# Side-chain recognition between a minibinder and a bacterial cytoplasmic protein

The target was a cytoplasmic protein from bacteria, with the sequence: MSGPILSVKFFQTEAGNEPVRDILRDLPPEDRKIIGTDIKEVQFGWPLGMPLVRKIEKDLWEVRSHLERRIFRVLYTVVDNQMVLLHAFIKKSQGTPRHDLEIARTRKNKL

Its site combined helices, a strand and loops. The helices supplied basic residues (Arg21, Arg25, Arg32, Lys33 and Lys40) along with Leu24, Gly36, Gln43 and Phe44. The strand contributed Val8 to Phe10, and the loops Met1 to Pro4 and Glu18.

The starting binder was a helical miniprotein of 63 residues: MSDFEKFKEKAFKEYLKQFGNEDLEQTKALFNTLIDKEEAIAQISMFIDMTEEELEKAYEESV

Here is the predicted structure of the unmutated complex.
């Protein structure tokens, strides 16, 4: 069987940190499994759209994983068949999409 | 068999213990694309109930 359409890469800061990997590492195992399964679905089914993936703007997409009480979101771009995971966050009562979106855009532009 | 390939085989067996044959062919194909130890540990931790630290220890036991 051939491999997935996309491979996964974690965005790495200039300091060597991998923010998305760090967030995933701190999640409970059941949440990590849901998110990992959803990312695998993108890797094998790319391109795809709602409900799993929302296109935010040119070269920026969002995987939407339904955890028990919240939606976990991973913003990514695609470069050379790589699904580059730029930023991850959960919806909070006062969270703002603009802040998270700006983080992802800044990281994308550094690729 | 390289130490990294031995590690991946062990991790895949753990996947089978936890999930049985669920998505067997896709998961095996995904594991076969993993060539970097650090990336493999991070990604495999998304599929099985093992922390990155536990996976690192499992890698060391495969040497």
């Amino acid at each position: 069987m051939s491999g997935p359409i996309l491979s996964v890469k974690f965005f790495q800061t200039e300091a060597g940190n991998e923010p998305v990997r760090d967030i995933l590492r701190d999640l409970p195992p059941e949440d990590r499994k849901i998110i990992g399964t959803d990312i695998k679905e993108v890797q094998f089914g790319w391109p795809l759209g709602m409900p799993l993936v929302r296109k935010i703007e040119k070269d920026l997409w969002e995987v939407r994983s339904h955890l028990e009480r919240r939606i976990f979101r991973v913003l990514y771009t695609v470069v050379d068949n790589q699904m580059v995971l730029l930023h991850a966050f959960i919806k909070k009562s006062q969270g703002t999409p603009r802040h998270d979106l700006e983080i992802a855009r800044t990281r994308k532009n550094k690729l | 068999m390289s130490d990294f390939e031995k590690f991946k085989e062990k991790a895949f067996k753990e996947y089978l213990k936890q999930f049985g044959n669920e998505d067997l062919e896709q998961t095996k194909a995904l594991f076969n694309t993993l060539i970097d130890k650090e990336e493999a540990i991070a990604q495999i931790s998304m599929f099985i109930d093992m922390t990155e630290e536990e996976l690192e220890k499992a890698y060391e036991e495969s040497v």

All structures and effects on binding described here came from computation, and none was measured. Each mutant was compared with the parent sequence, meaning the best design up to that point. The starting binder itself could not be placed on the target with confidence.

(1) D23L, in a binder loop, gave a poorer predicted binder and was dropped. The mutation exchanged a carboxylate for a hydrophobic side chain. Neither version had a reliable placement, so contacts could not explain the result, although losing a negative charge may have been unhelpful against so basic a site.

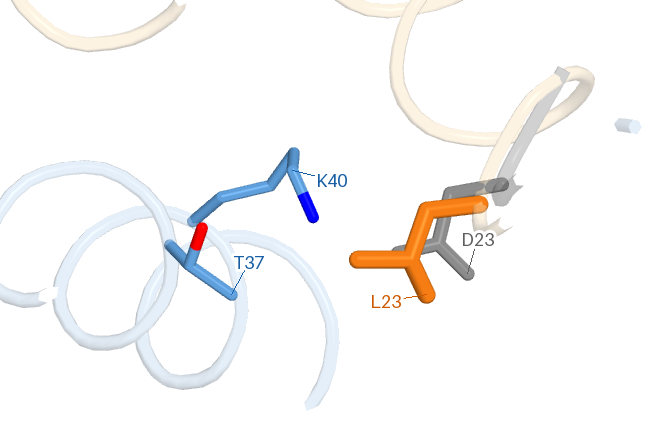
The D23L mutation beside target Thr37 and Lys40, with the old side chain in gray, the new one in orange and target residues in blue. Dashes in these pictures mark polar contacts in a single prediction; a bond that most other predictions lack is treated as absent in the text.

(2) The E38W mutant, altered in helix 3 of the binder, also ranked worse, and the parent sequence stood. A flexible acid had become a large aromatic group. With the binding geometry uncertain both before and after, the effect of added bulk could not be separated from that of lost charge.

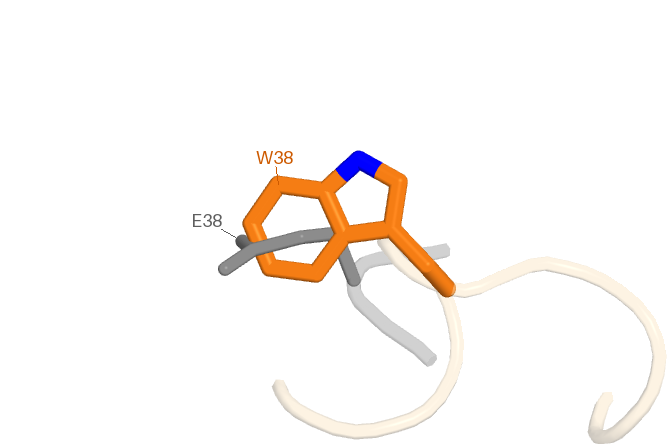
The E38W mutation, with the old binder laid onto the new pose and no target residue near enough to be drawn.

(3) With A29F, in binder helix 2, predicted affinity was lower, so alanine was retained. Phenylalanine offered much more nonpolar surface, but the mutant still found no well-defined position on the target, and no particular contact could be blamed.

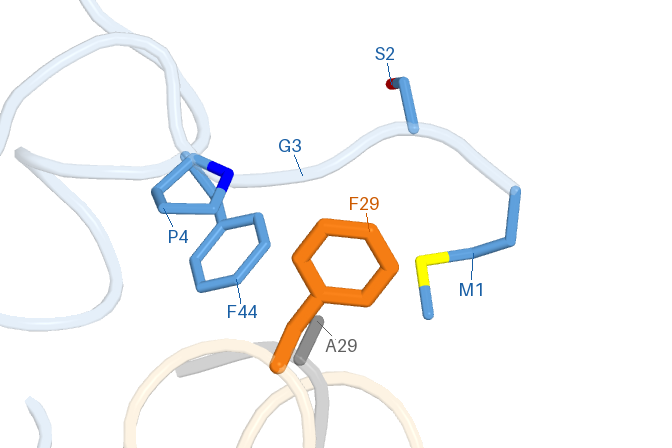
The A29F mutation with target Met1, Ser2, Gly3, Pro4 and Phe44.

(4) F47Y, in helix 3, left predicted binding about the same and was not adopted. Unlike the parent sequence, this mutant could be placed on the target. Its Tyr47 ring lay against target Gly36, and the residue formed a hydrogen bond to target Gln43. These plausible contacts did not translate into a better ranking.

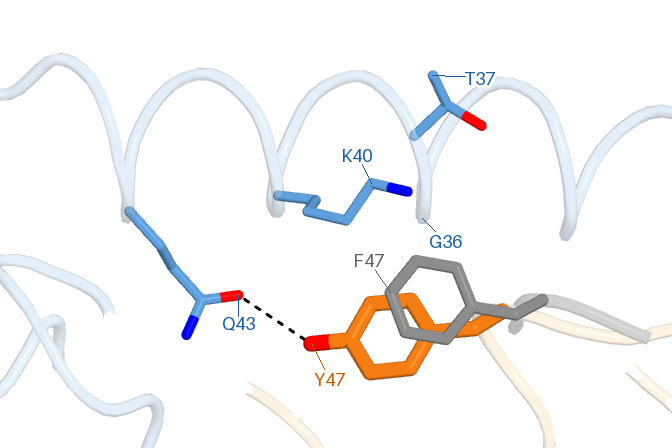
The F47Y mutation with target Gly36, Thr37, Lys40 and Gln43.

(5) The T27I mutant, changed in helix 2, was predicted to bind far better and became the parent sequence. Where the threonine version had lacked a dependable binding mode, Ile27 rested against target Lys40. Isoleucine kept the branched shape of threonine while replacing its hydroxyl with hydrocarbon. It probably suited the long aliphatic stem of the lysine, which can act as a hydrophobic surface despite its charged tip.

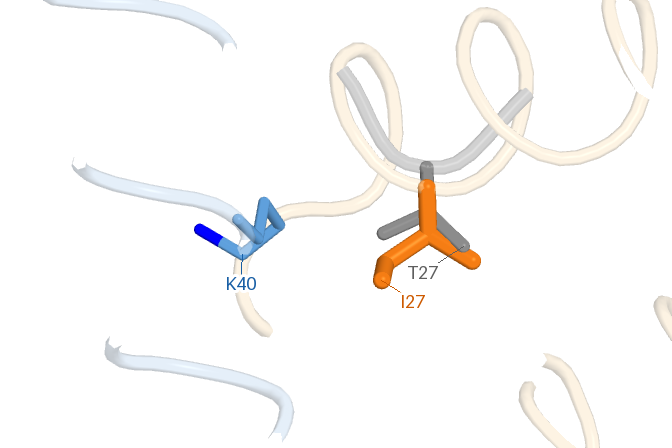
The T27I mutation with target Lys40.

(6) L30W, about one turn further along helix 2, ranked far worse and was discarded. Leu30 had nestled against target Lys40 and Phe44, whereas the tryptophan mutant could no longer be positioned reliably. The rigid indole was probably too large for the space that leucine had occupied.

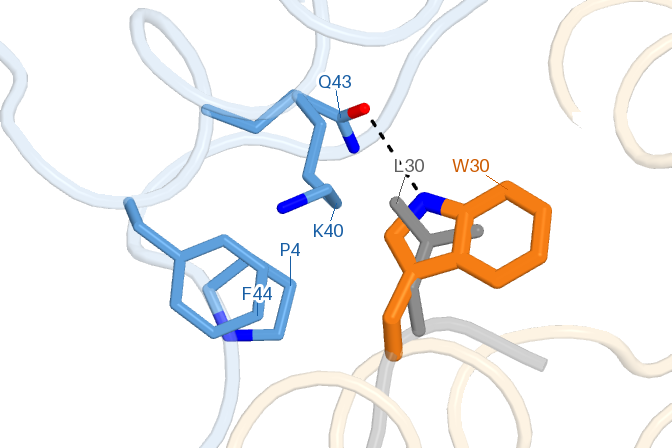
The L30W mutation with target Pro4, Lys40, Gln43 and Phe44.

(7) Predicted affinity was far lower for S45L, in helix 3, and serine stayed. Ser45 had been hydrogen-bonded to target Arg32 through both its backbone and its side chain. With leucine, the model gave no trustworthy complex. The mutation removed the hydroxyl and put nonpolar bulk where a guanidinium group had been engaged, and either change could have been responsible.

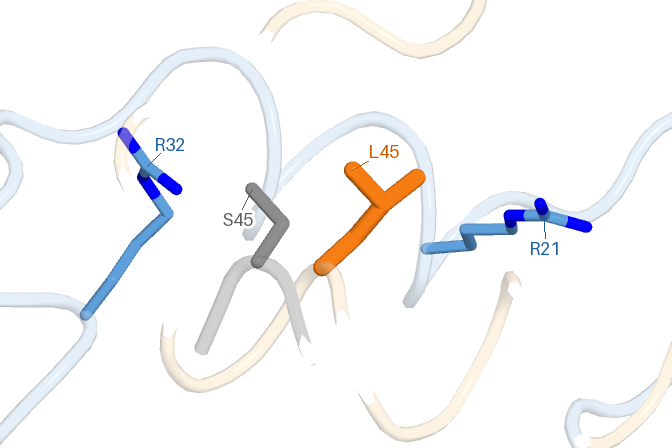
The S45L mutation with target Arg21 and Arg32.

(8) F47Q produced a far better predicted binder, making T27I/F47Q the parent sequence. From helix 3, Phe47 had leaned on target Gly36 and Lys40, while Gln47 instead formed a hydrogen bond to the backbone of Gly36. Glycine leaves the main chain of a helix unusually accessible, which may have favored a slender amide over a ring. The gain came despite losses elsewhere: the salt bridge from binder Glu22 to target Lys33, the packing of binder Ala29 against target Met1, and a main-chain hydrogen bond between binder Met46 and target Lys33.

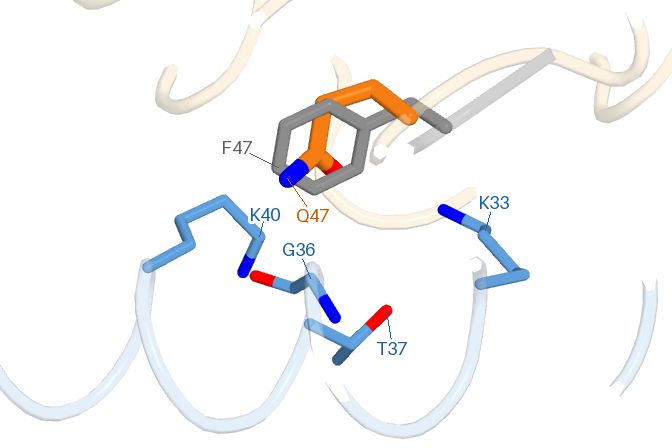
The F47Q mutation with target Lys33, Gly36, Thr37 and Lys40.

(9) The S45D mutant was predicted to bind far worse and was set aside. Aspartate might have seemed a natural partner for target Arg32, yet the hydrogen-bonded arrangement of Ser45 gave way to an uncertain placement of the whole binder. Since leucine had also fared badly, this helix 3 position probably depended on the small size or hydroxyl geometry of serine, for which a complementary charge was no substitute.

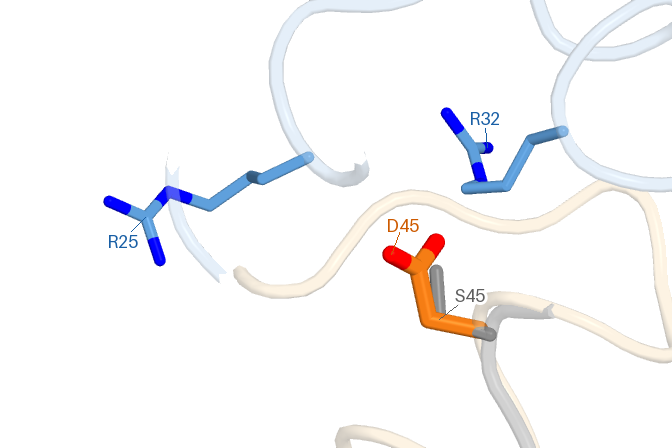
The S45D mutant laid onto the pose of the parent sequence, with target Arg25 and Arg32.

(10) E52R, in helix 4, made a much poorer predicted binder, and the parent sequence was unchanged. Glu52 had formed salt bridges with target Arg21 and Arg25 and had also lain against the latter. After the charge reversal, no convincing binding mode remained. The likely cause was that attraction to these arginines had turned into repulsion.

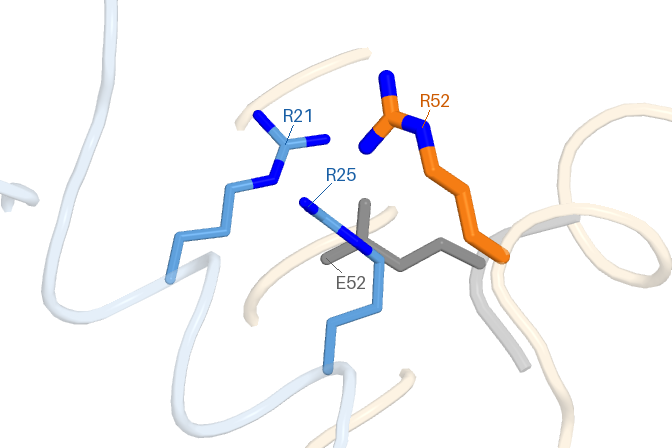
The E52R mutant laid onto the pose of the parent sequence, with target Arg21 and Arg25.

(11) The E38S mutant ranked better and was carried forward, giving the parent sequence T27I/E38S/F47Q. In helix 3, Glu38 had held target Arg21 by a backbone hydrogen bond and a salt bridge. Ser38 preserved the backbone bond and replaced the salt bridge with a side-chain hydrogen bond. A short hydroxyl side chain may have met the arginine with less loss of flexibility. Charge was evidently dispensable here, which suggested that tryptophan had suffered from its bulk, although it was tested in a different background.

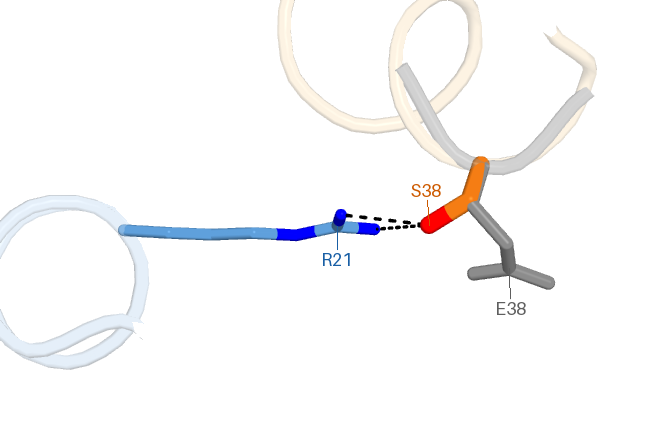
The E38S mutation with target Arg21.

(12) Q26I, in helix 2, lowered predicted affinity sharply and was not kept. Gln26 had made packing contacts with target Met1 and Phe44 while hydrogen-bonding to target Lys40. The isoleucine mutant had no well-defined position on the target. A branched hydrocarbon could supply neither the reach nor the polar tip of glutamine, which may explain why a residue that helped at position 27 was harmful next door.

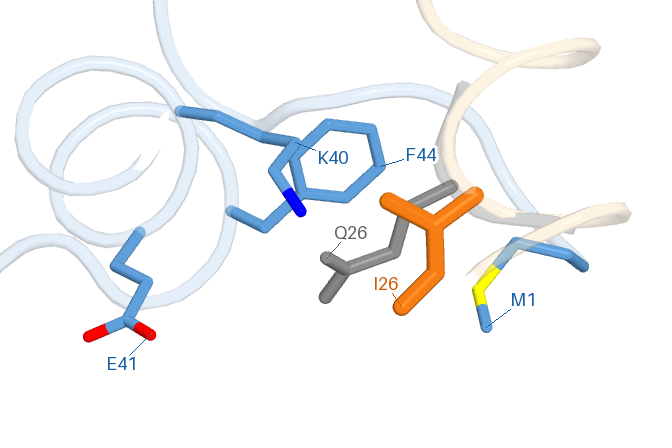
The Q26I mutation with target Met1, Lys40, Glu41 and Phe44.

(13) With Q47Y the design was predicted to bind far worse, so glutamine remained in helix 3. Tyrosine gave up the hydrogen bond to the backbone of target Gly36, lying against that residue and bonding to target Gln43 instead. Binder Leu30 gained contact with target Pro4 and Lys40, while binder Met46 lost its packing against target Arg32. Both aromatic residues tried at position 47 had now ranked far below glutamine, supporting the inference that the backbone bond was worth more than ring packing.

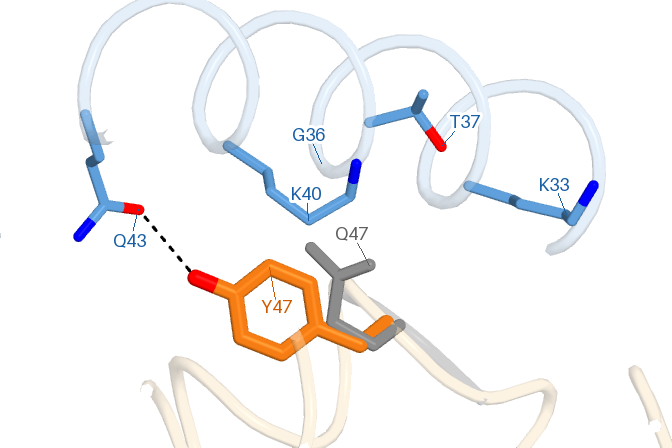
The Q47Y mutation with target Lys33, Gly36, Thr37, Lys40 and Gln43.

(14) Q43K, in binder helix 3, ranked far worse and was rejected. The binder's Gln43 had touched target Val8 and formed a hydrogen bond to its backbone, tying the helix to the target strand. The lysine mutant could not be placed with any certainty. Lysine probably failed to reproduce the bonding geometry of the amide, and it also brought positive charge to an already basic site.

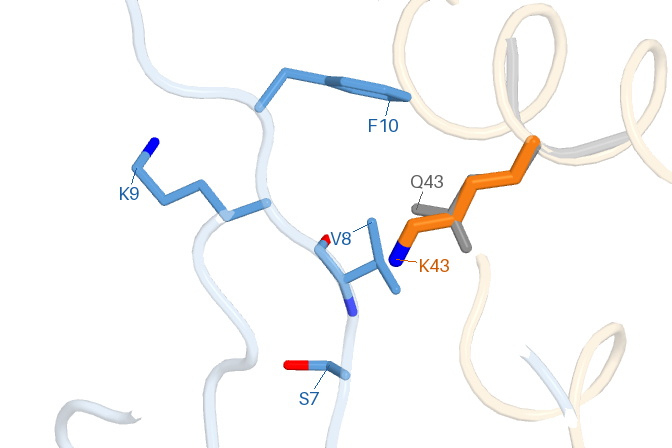
The Q43K mutant laid onto the pose of the parent sequence, with target Ser7, Val8, Lys9 and Phe10.

(15) The M46F mutant, also altered in helix 3, was a far poorer predicted binder, and methionine was retained. Met46 had lain along target Arg32 and Gly36, whereas Phe46 contacted target Phe10 and Leu24. Binder Ser45 lost its side-chain hydrogen bond to target Arg32, and binder Glu52 its salt bridge to target Arg25. The rigid ring appeared to reach hydrophobic partners at the expense of the surrounding polar interactions.

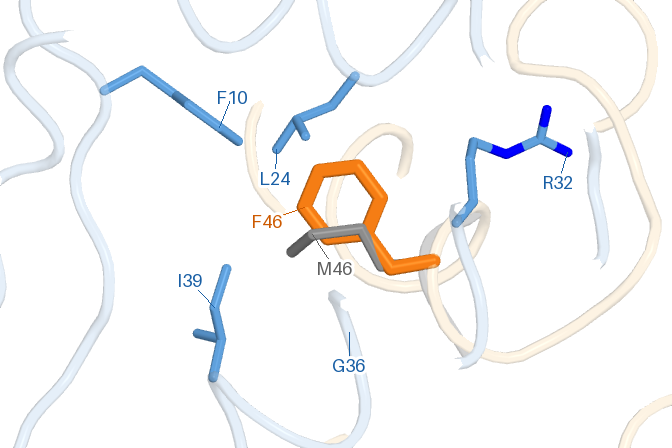
The M46F mutation with target Phe10, Leu24, Arg32, Gly36 and Ile39.

(16) Predicted affinity fell steeply with L30S, in helix 2, and the mutation was left out. Ser30 still touched target Phe44, as Leu30 had, but binder Glu25 lost its contact with target Met1. These modest changes only partly explained so large an effect. Serine presumably covered less of the aromatic ring, and it generally stabilizes a helix less well than leucine.

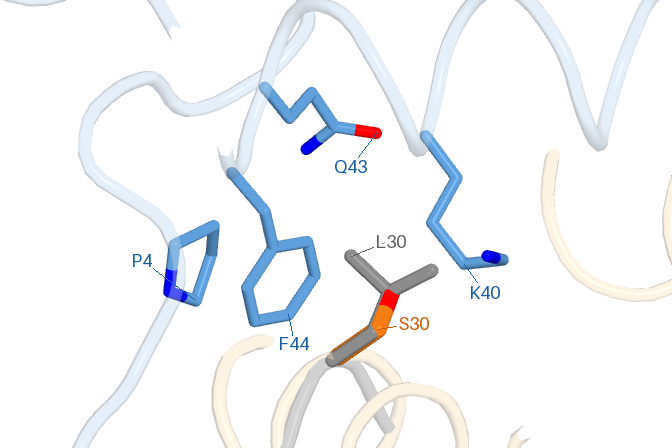
The L30S mutation with target Pro4, Lys40, Gln43 and Phe44.

The best design overall was T27I/E38S/F47Q, which ranked far better than the starting binder and had a confidently predicted interface. Its sequence was: MSDFEKFKEKAFKEYLKQFGNEDLEQIKALFNTLIDKSEAIAQISMQIDMTEEELEKAYEESV

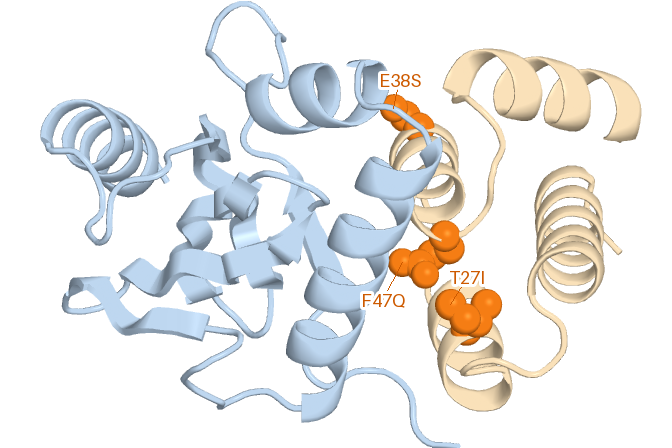
The whole final complex, with the target in pale blue, the binder in pale orange and the side chains changed by T27I/E38S/F47Q as orange spheres.

Along binder helix 2, the predictions favored medium-sized aliphatic side chains at positions 27 and 30, with isoleucine against target Lys40 and leucine against target Phe44. Position 26 did better with glutamine, which combined packing with a hydrogen bond to target Lys40. In the final model, Asp23 of the preceding binder loop formed a salt bridge to the same lysine, a possible reason for preferring an acid there.

Along helix 3, the predictions favored neutral hydrogen-bonding groups: glutamines at positions 43 and 47 for the backbone of target Val8 and Gly36, and serines at positions 38 and 45 for target Arg21 and Arg32. A flexible methionine suited position 46, and in helix 4 a glutamate at position 52 paired with target Arg21 and Arg25.

The models disfavored the aromatic residues tried at binder positions 29, 30, 38, 46 and 47, hydrophobic replacements at 23, 26 and 45, positive charge at 43 and 52, and a small polar residue at 30. Even against this basic site, an acid was not always preferred, since serine gave higher predicted affinity than glutamate at position 38 and far higher than aspartate at position 45.